The target is an MxaD family protein from a Gammaproteobacteria bacterium, possibly a single domain of it.

Target sequence: MEKIKEIKELIYPASSVWSIISDISRCDWVPGVESIELEGNKRVFKMQGMGRLVEEILSCDNDEMKLTYSAIETIAPISHHLATIKLTERDDKTIFEWSTEIDPPEFSDAIRQGMLASLDKLEEVLKNT

Starting nanobody (VHH) sequence: EVQLVESGGGLVQPGGSLRLSCAASGFAFSSYVMSWVRQAPGKGLEWIGRITTNGNTDYNPSLESLVTISRDNSKNTLYLQMNSLRAEDTATYYCARIGLSFENNQFKVYMDVWGQGTTVTVSS

Structure prediction before any mutation:
């Protein structure tokens, strides 16, 4: 098992960032995803190059600005996946923390690159909002 | 070094059965989804199926009644059981490890390690 953590300072209020993150069907900040369907506590979507995925939303805490989720159905050869996004407001900016546990550990670089690409797109969305 | 080595191929009569083995080394076999693929002479690759880390299987619908994939994680070995073999099942059979990459702003699922293959000939 490998643990990945990315921390980024975003020059936007945490409420603005959280409004995007907590809208769990919103995919304009995620590369390769055109739409997301919600089924209870699960989001179902197709990702370009990977096919159908199902993610279970384990918790979405608006007071803590913390979202925890796990990929539970995927054709990707991942035997464990658990991710957390946590926002902290600091000086009218946002500290964006993204943690992911992944197994097998050999896939950690691919997962990290996907997280970084999503962060880049998130900044694009925030600039245009 | 990461290796996959198939064995168990050979000549079999129509209607016969055969079990292929794939010995894995150099990686945490129990952590990977594994697959079987075949290639008939003069034809492209044909996916047979895959088996998850927990033993769940998914098969090519056209082959589902003929094949069973299993794994023994304690022996780092993947198996393909074939029954009711026909001449059209003559092929080189490969085991492959399924990997993941991120390129050009998208994830890609692909077979990242292949064995050299074992040949099955179904002939009277």
């Amino acid at each position: 098992m490998e643990k990945i953590k990315e921390i980024k300072e975003l020059i936007y209020p945490a409420s603005s960032v959280w409004s995007i993150i907590s809208d769990i069907s919103r995919c304009d900040w995620v590369p390769g995803v055109e739409s997301i369907e919600l089924e209870g506590n699960k989001r179902v979507f197709k990702m370009q190059g990977m096919g159908r995925l199902v993610e279970e939303i384990l918790s979405c805490d608006n007071d803590e600005m913390k979202l925890t989720y796990s990929a539970i159905e995927t054709i990707a050869p991942i035997s464990h996946h658990l991710a957390t996004i946590k926002l902290t407001e600091r000086d009218d900016k946002t500290i964006f923390e993204w943690s992911t546990e992944i197994d097998p550990p050999e896939f950690s670089d691919a997962i990290r690159q996907g997280m970084l690409a999503s962060l880049d797109k998130l900044e694009e969305v925030l600039k245009n909002t | 070094e990461v290796q996959l080595v198939e064995s168990g191929g050979g000549l079999v009569q129509p209607g016969g059965s055969l079990r292929l083995s794939c010995a894995a080394s150099g990686f945490a076999f129990s952590s990977y989804v594994m697959s079987w693929v075949r290639q008939a002479p003069g034809k492209g690759l044909e996916w047979i199926g895959r088996i998850t880390t927990n033993g769940n299987t998914d098969y090519n619908p056209s082959l589902e009644s003929l094949v069973t994939i299993s794994r023994d994680n304690s022996k780092n070995t993947l198996y393909l059981q074939m029954n009711s073999l026909r001449a059209e099942d003559t092929a080189t059979y490969y085991c492959a490890r399924i990997g993941l990459s991120f390129e050009n702003n998208q994830f890609k699922v692909y077979m990242d390690v292949w064995g050299q293959g074992t040949t099955v000939t179904v002939s009277s």

All structures and binding outcomes here are predictions from a modelled, scored interface, not measurements.

Y32F/F102T/F107L ranked far worse than the starting design, which remained the template, the best design so far. In the template, binder Y32 in CDR1 hydrogen-bonded to target E106. In CDR3, binder F102 lay along the target helix at A110, Q113, G114 and A117, while binder F107 met target M47, M50, A110, I111 and G114. The variant could not be placed reliably, but losing both CDR3 rings probably removed much hydrophobic packing.

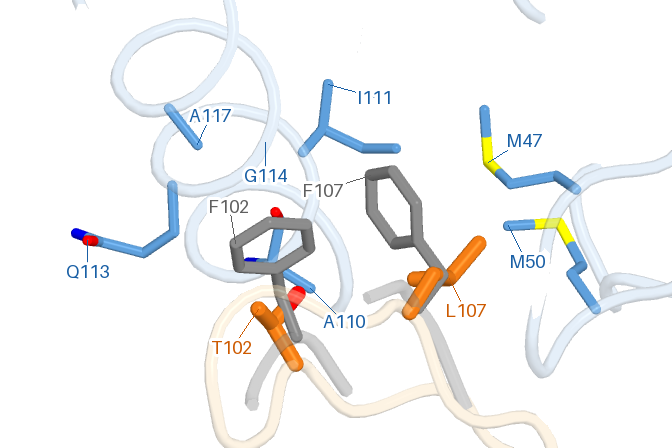
F107L and F102T laid onto the template's pose near target M47, M50, A110 and G114, with old side chains in gray, new ones in orange and target residues in blue. Only one of the repeated predictions is pictured each time, with dashes for its possible hydrogen bonds; the description keeps to bonds found in a majority of the models.

T53N/F102T greatly reduced predicted binding. Binder T53 in CDR2 had rested against target S79, and the variant gave no trustworthy pose to show whether asparagine could do the same. Threonine at binder position 102 was probably too short to cover the helix as phenylalanine had.

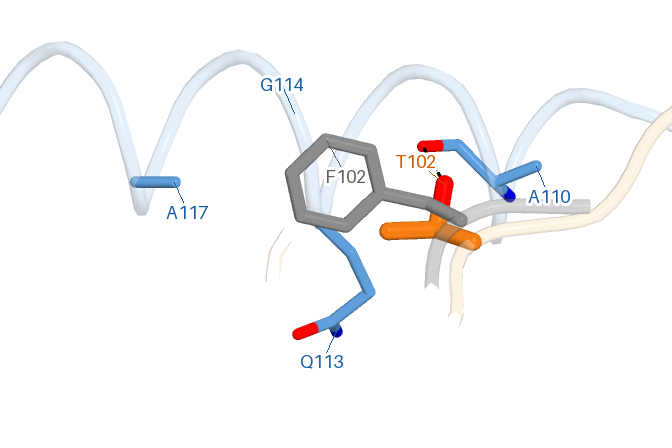
F102T beside target A110, Q113, G114 and A117.

With V33Y/T53S/F102T, the modelled interaction became far weaker. Tyrosine added bulk where binder V33 in CDR1 had touched target P77, and serine removed a methyl group beside target S79. The new arrangement was uncertain. F102T was common to all the losses so far, making it a suspect, although it had not been tested alone.

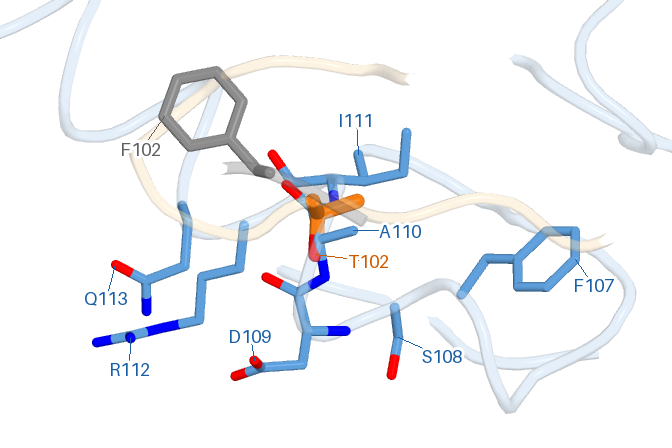
F102T laid onto the template's pose near target F107, A110, I111 and Q113.

G99L/Q106H was far inferior by the score. In the template's CDR3, G99 only grazed target P77 and F107, and binder Q106 lay against target Q48. No dependable pose emerged. Glycine takes little room and allows unusual backbone angles, so leucine may have distorted the loop, though the histidine could also have contributed.

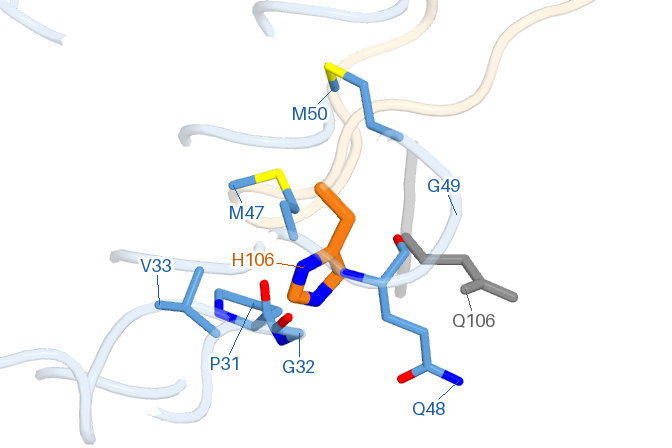
Q106H laid onto the template's pose near target P31, M47, Q48 and G49.

Predicted affinity decreased with V33L/S101F/N105D. Binder V33 had contacted target P77, while in CDR3 S101 had brushed target A110 and binder N105 had met target P31. The mutations enlarged two side chains and added a negative charge, but the complex was too uncertain to show which change mattered.

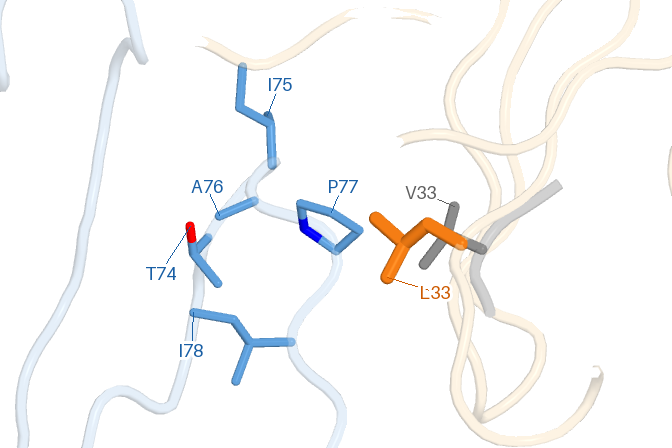
V33L beside the target stretch from T74 to I78.

I98L alone improved predicted binding, and this variant became the template. Both side chains at this CDR3 position packed against target P77, and binder R50 in CDR2 gained a hydrogen bond to the backbone of target I75. Leucine has the same size as isoleucine but branches farther from the backbone, which may have let the binder settle better against this target loop.

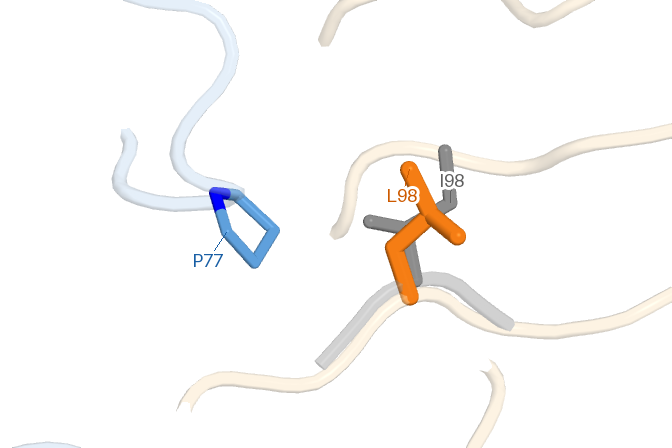
I98L beside target P77.

V33P/F102Q ranked far below the new template. With no reliable model of the complex, either mutation could have been responsible. Proline may have strained CDR1 where valine had met target P77, and glutamine offered a flexible, polar side chain where a flat ring had covered the target helix.

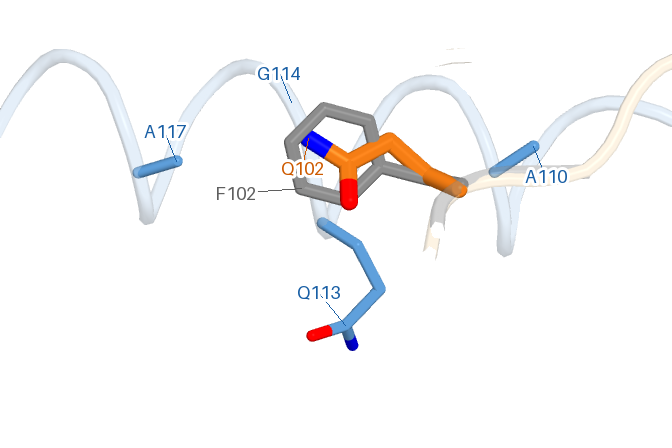
F102Q beside target A110, Q113, G114 and A117.

V33I/V109Y sharply decreased predicted affinity. In the template, binder V33 and the CDR3 residue V109 both touched target P77, as did binder L98. Enlarging both valines may have overcrowded the space around that proline, although the variant could not be positioned well enough to confirm this.

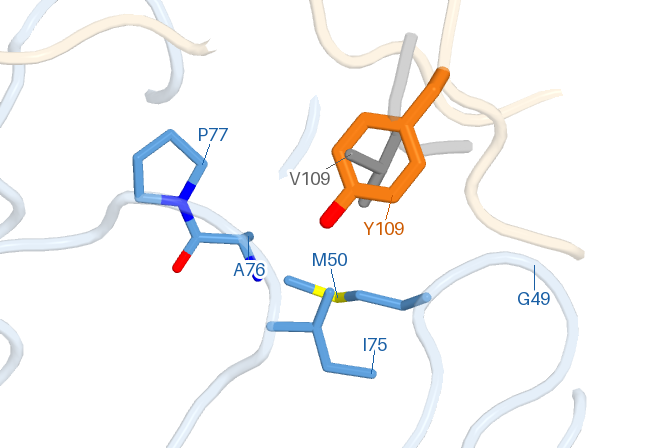
V109Y near target G49, M50, I75, A76 and P77.

Y32F/Q106V made the modelled interaction far stronger, and both mutations were carried into the template. Binder F32 kept the tyrosine's contacts with target P104 and F107, and packed against target E106 in place of the hydrogen bond. Binder V106 lay against target Q48, as glutamine had. Both mutations removed polar groups, which may have lowered the cost of shedding water, but their contributions were not separated. Y32F had also appeared in the first variant, suggesting that the loss there came from the CDR3 mutations.

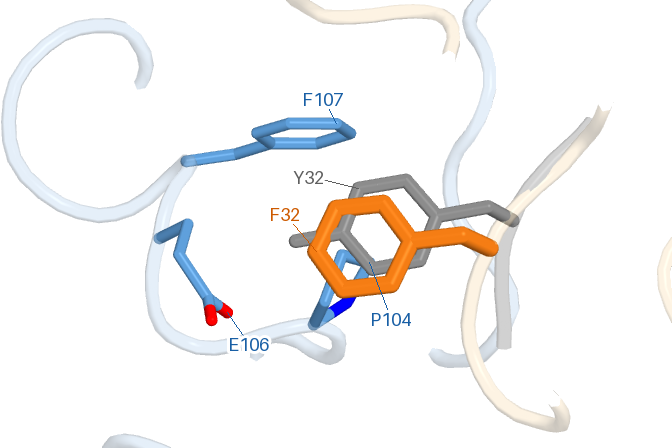
Y32F beside target P104, E106 and F107.

Predicted binding was greatly reduced by L98W/F102G. The model did not settle on a credible pose. Tryptophan may have been too large for the place binder L98 occupied beside target P77, while glycine removed the whole side chain that had spanned the target helix from A110 to A117.

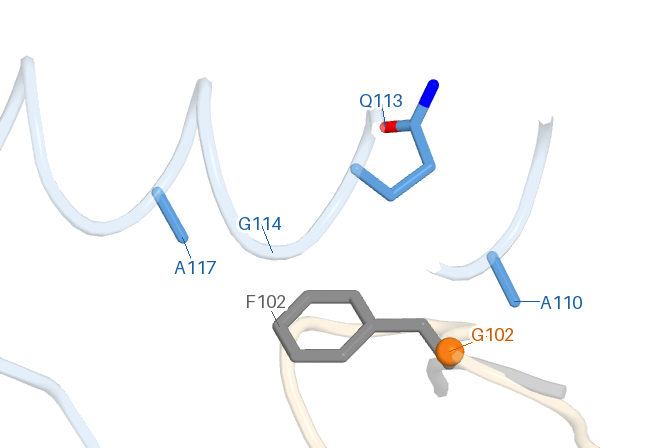
F102G beside target A110, Q113, G114 and A117.

R50M/F102I was inferior to the template by the score. Binder R50 had packed against target I75 and hydrogen-bonded to its backbone, whereas methionine made no lasting contact. Binder I102 still reached target A110 and Q113, but no longer G114 or A117. New contacts from binder N105 to target A117 and from binder V109 to target A76 apparently did not make up for these losses.

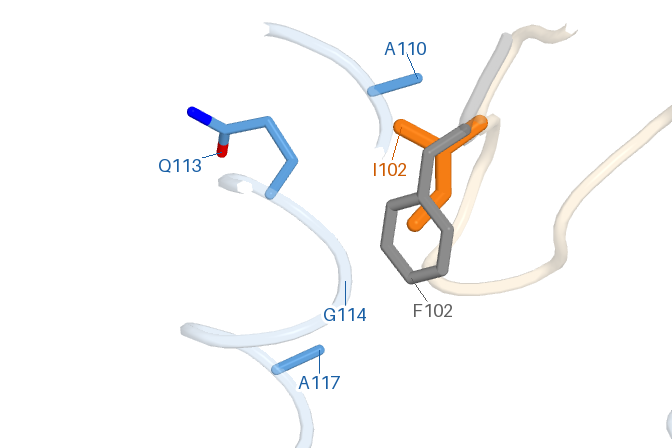
F102I beside target A110, Q113, G114 and A117.

T52L/L98E/N104D ranked better and became the template. Binder positions 52 in CDR2 and 104 in CDR3 had no consistent target contact before or after. Binder E98 kept the packing against target P77, presumably through its methylene groups, and binder L100 gained a contact with target M50. A small adjustment of CDR3 is possible, but the contacts did not clearly explain the gain or single out a mutation.

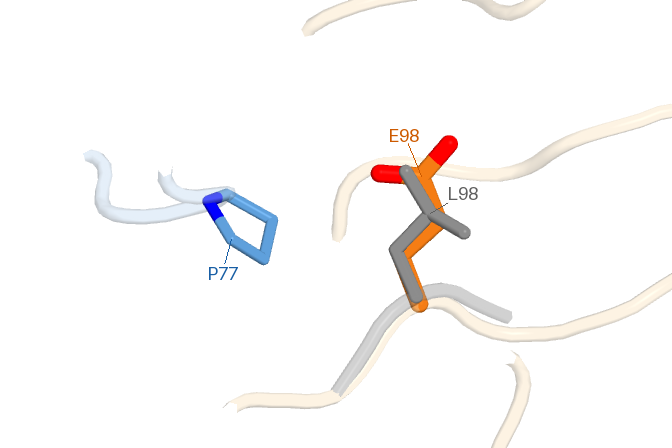
L98E beside target P77.

F32L/E98I/F102Y made the modelled interaction much weaker. Binder L32 touched only target E106, losing target P104 and F107, while binder I98 and Y102 kept their predecessors' partners. Despite new contacts with target P77 and P105, binder S31 lost its hydrogen bond to target D103, and binder T53 and L100 parted from target S79 and M50, respectively. The missing CDR1 ring was the most visible candidate, though the isoleucine or the added hydroxyl could also have been costly.

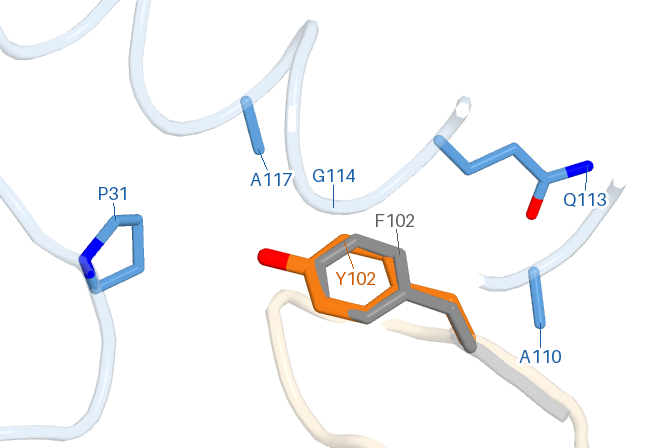
F102Y near target P31, A110, Q113, G114 and A117.

S31G/V33I/F107M ranked far worse. Its placement on the target was unreliable, leaving only the old contacts as a guide. Glycine removed the side chain of binder S31, which had hydrogen-bonded to target D103, and isoleucine added bulk near target P77. Flexible methionine may have filled the hydrophobic patch around target M47, M50 and I111 less well than the ring of binder F107.

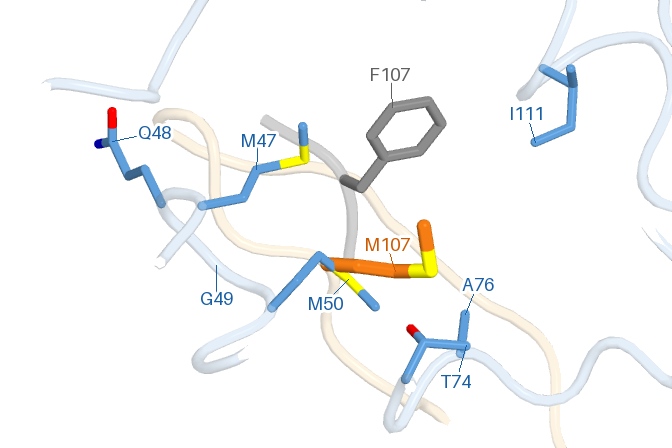
F107M laid onto the template's pose near target M47, M50, A76 and I111.

E98V/N105G reduced predicted binding. Binder V98 still met target P77, but binder G105 hardly reached target P31, against which asparagine had packed. Packing on target I75 passed from binder V109 to binder R50. The looser contact at target P31 may explain the result. Alternatively valine, which like isoleucine branches next to the backbone, may have suited binder position 98 less well.

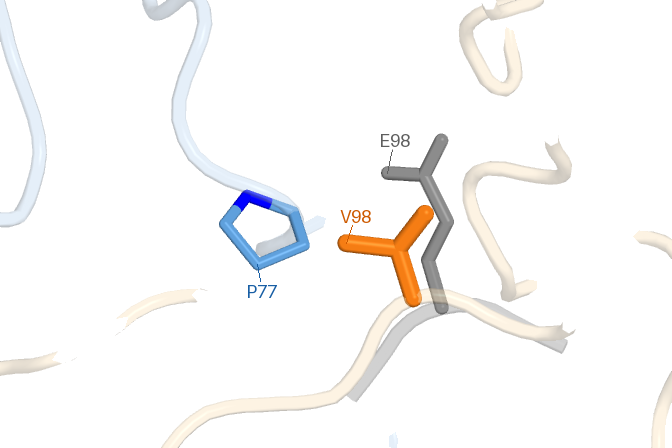
E98V beside target P77.

With G99L/L100Y, predicted affinity decreased steeply. Binder L100 had contacted target M50 and F107, and binder G99 had sat just within reach of target P77 and F107. No convincing pose was found, but the added bulk may have crowded this part of CDR3. Both variants carrying G99L fared very poorly, although neither isolated it.

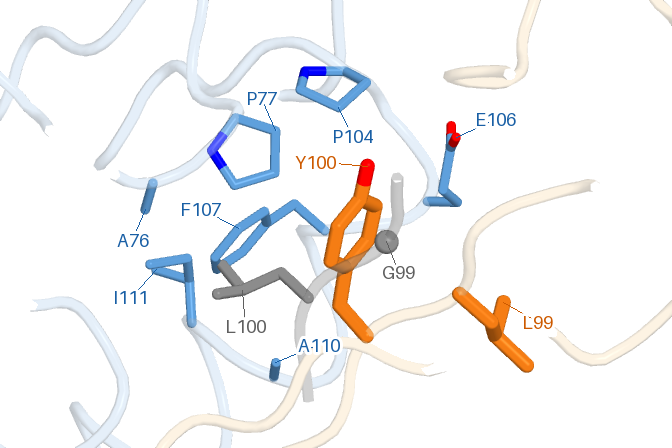
L100Y and G99L near target A76, P77, F107 and A110.

T53L on its own was inferior by the score. Leucine preserved the contact with target S79, but binder S31 lost its hydrogen bond to target D103 and binder V109 lost its packing on target I75. The larger side chain may have nudged the binder out of position, keeping its own contact at the expense of others.

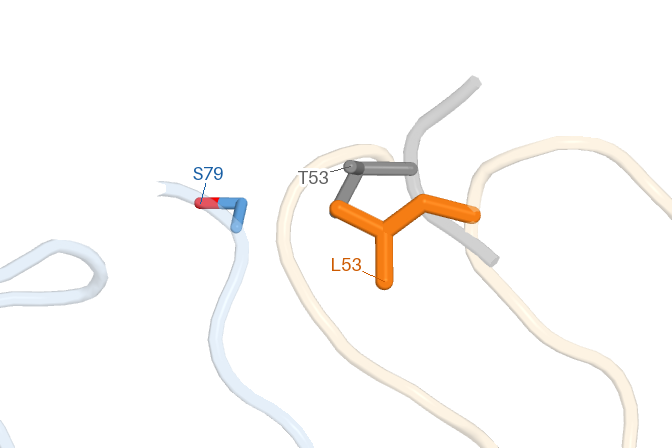
T53L beside target S79.

F32M/N105W/F107I greatly weakened the modelled interaction. Binder M32 lost target P104 and F107, binder I107 lost target M47, and binder W105 only skimmed target P31, A117 and D120. The contacts of binder S31, T53 and L100 with target D103, S79 and M50, respectively, also disappeared, while new ones formed at target G49 and A76. Replacing both phenylalanines probably loosened the fit, and the tryptophan offered little packing in return.

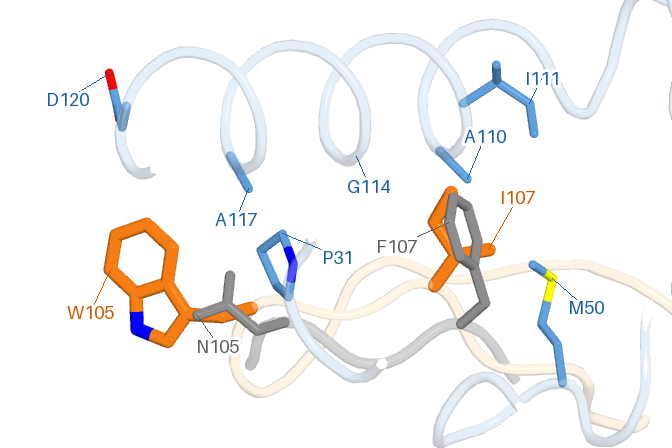
F107I and N105W near target P31, M50, I111, A117 and D120.

The best design overall was the template carrying Y32F/T52L/I98E/N104D/Q106V, which ranked far better than the start and had a confidently predicted interface.

Final sequence: EVQLVESGGGLVQPGGSLRLSCAASGFAFSSFVMSWVRQAPGKGLEWIGRILTNGNTDYNPSLESLVTISRDNSKNTLYLQMNSLRAEDTATYYCAREGLSFEDNVFKVYMDVWGQGTTVTVSS

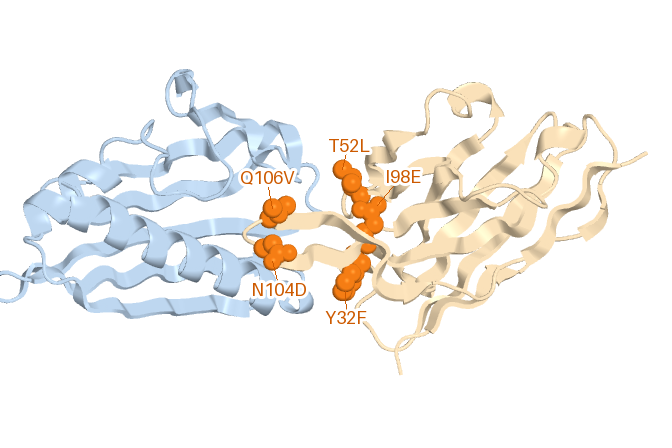
The whole final complex, with the target in pale blue, the binder in pale orange and the side chains that differ from the start as orange spheres.

Overall, the predictions favored a binder built around three phenylalanines. Binder F102 covered target A110, Q113, G114 and A117, a helix face whose small residues plausibly leave room for a flat ring. Binder F107 bridged that helix and target M47 and M50, and binder F32 lay against target P104, E106 and F107. Every variant that replaced one of these phenylalanines ranked lower, though always alongside other mutations.

Around target I75 and P77, the predictions favored compact valines at binder positions 33 and 109, and arginine at 50 for its hydrogen bond to the target backbone. At binder position 98, leucine outranked isoleucine and glutamate featured in the best design, suggesting a medium-sized side chain without a branch next to the backbone. Modest side chains completed the interface: binder S31, T53, N105 and V106 met target D103, S79, P31 and Q48, respectively, and binder L100 met target M50 and F107. The predictions argued against giving up the aromatic rings, against leucine at binder position 53 and, less certainly, against added bulk at binder positions 33, 99, 100 and 109.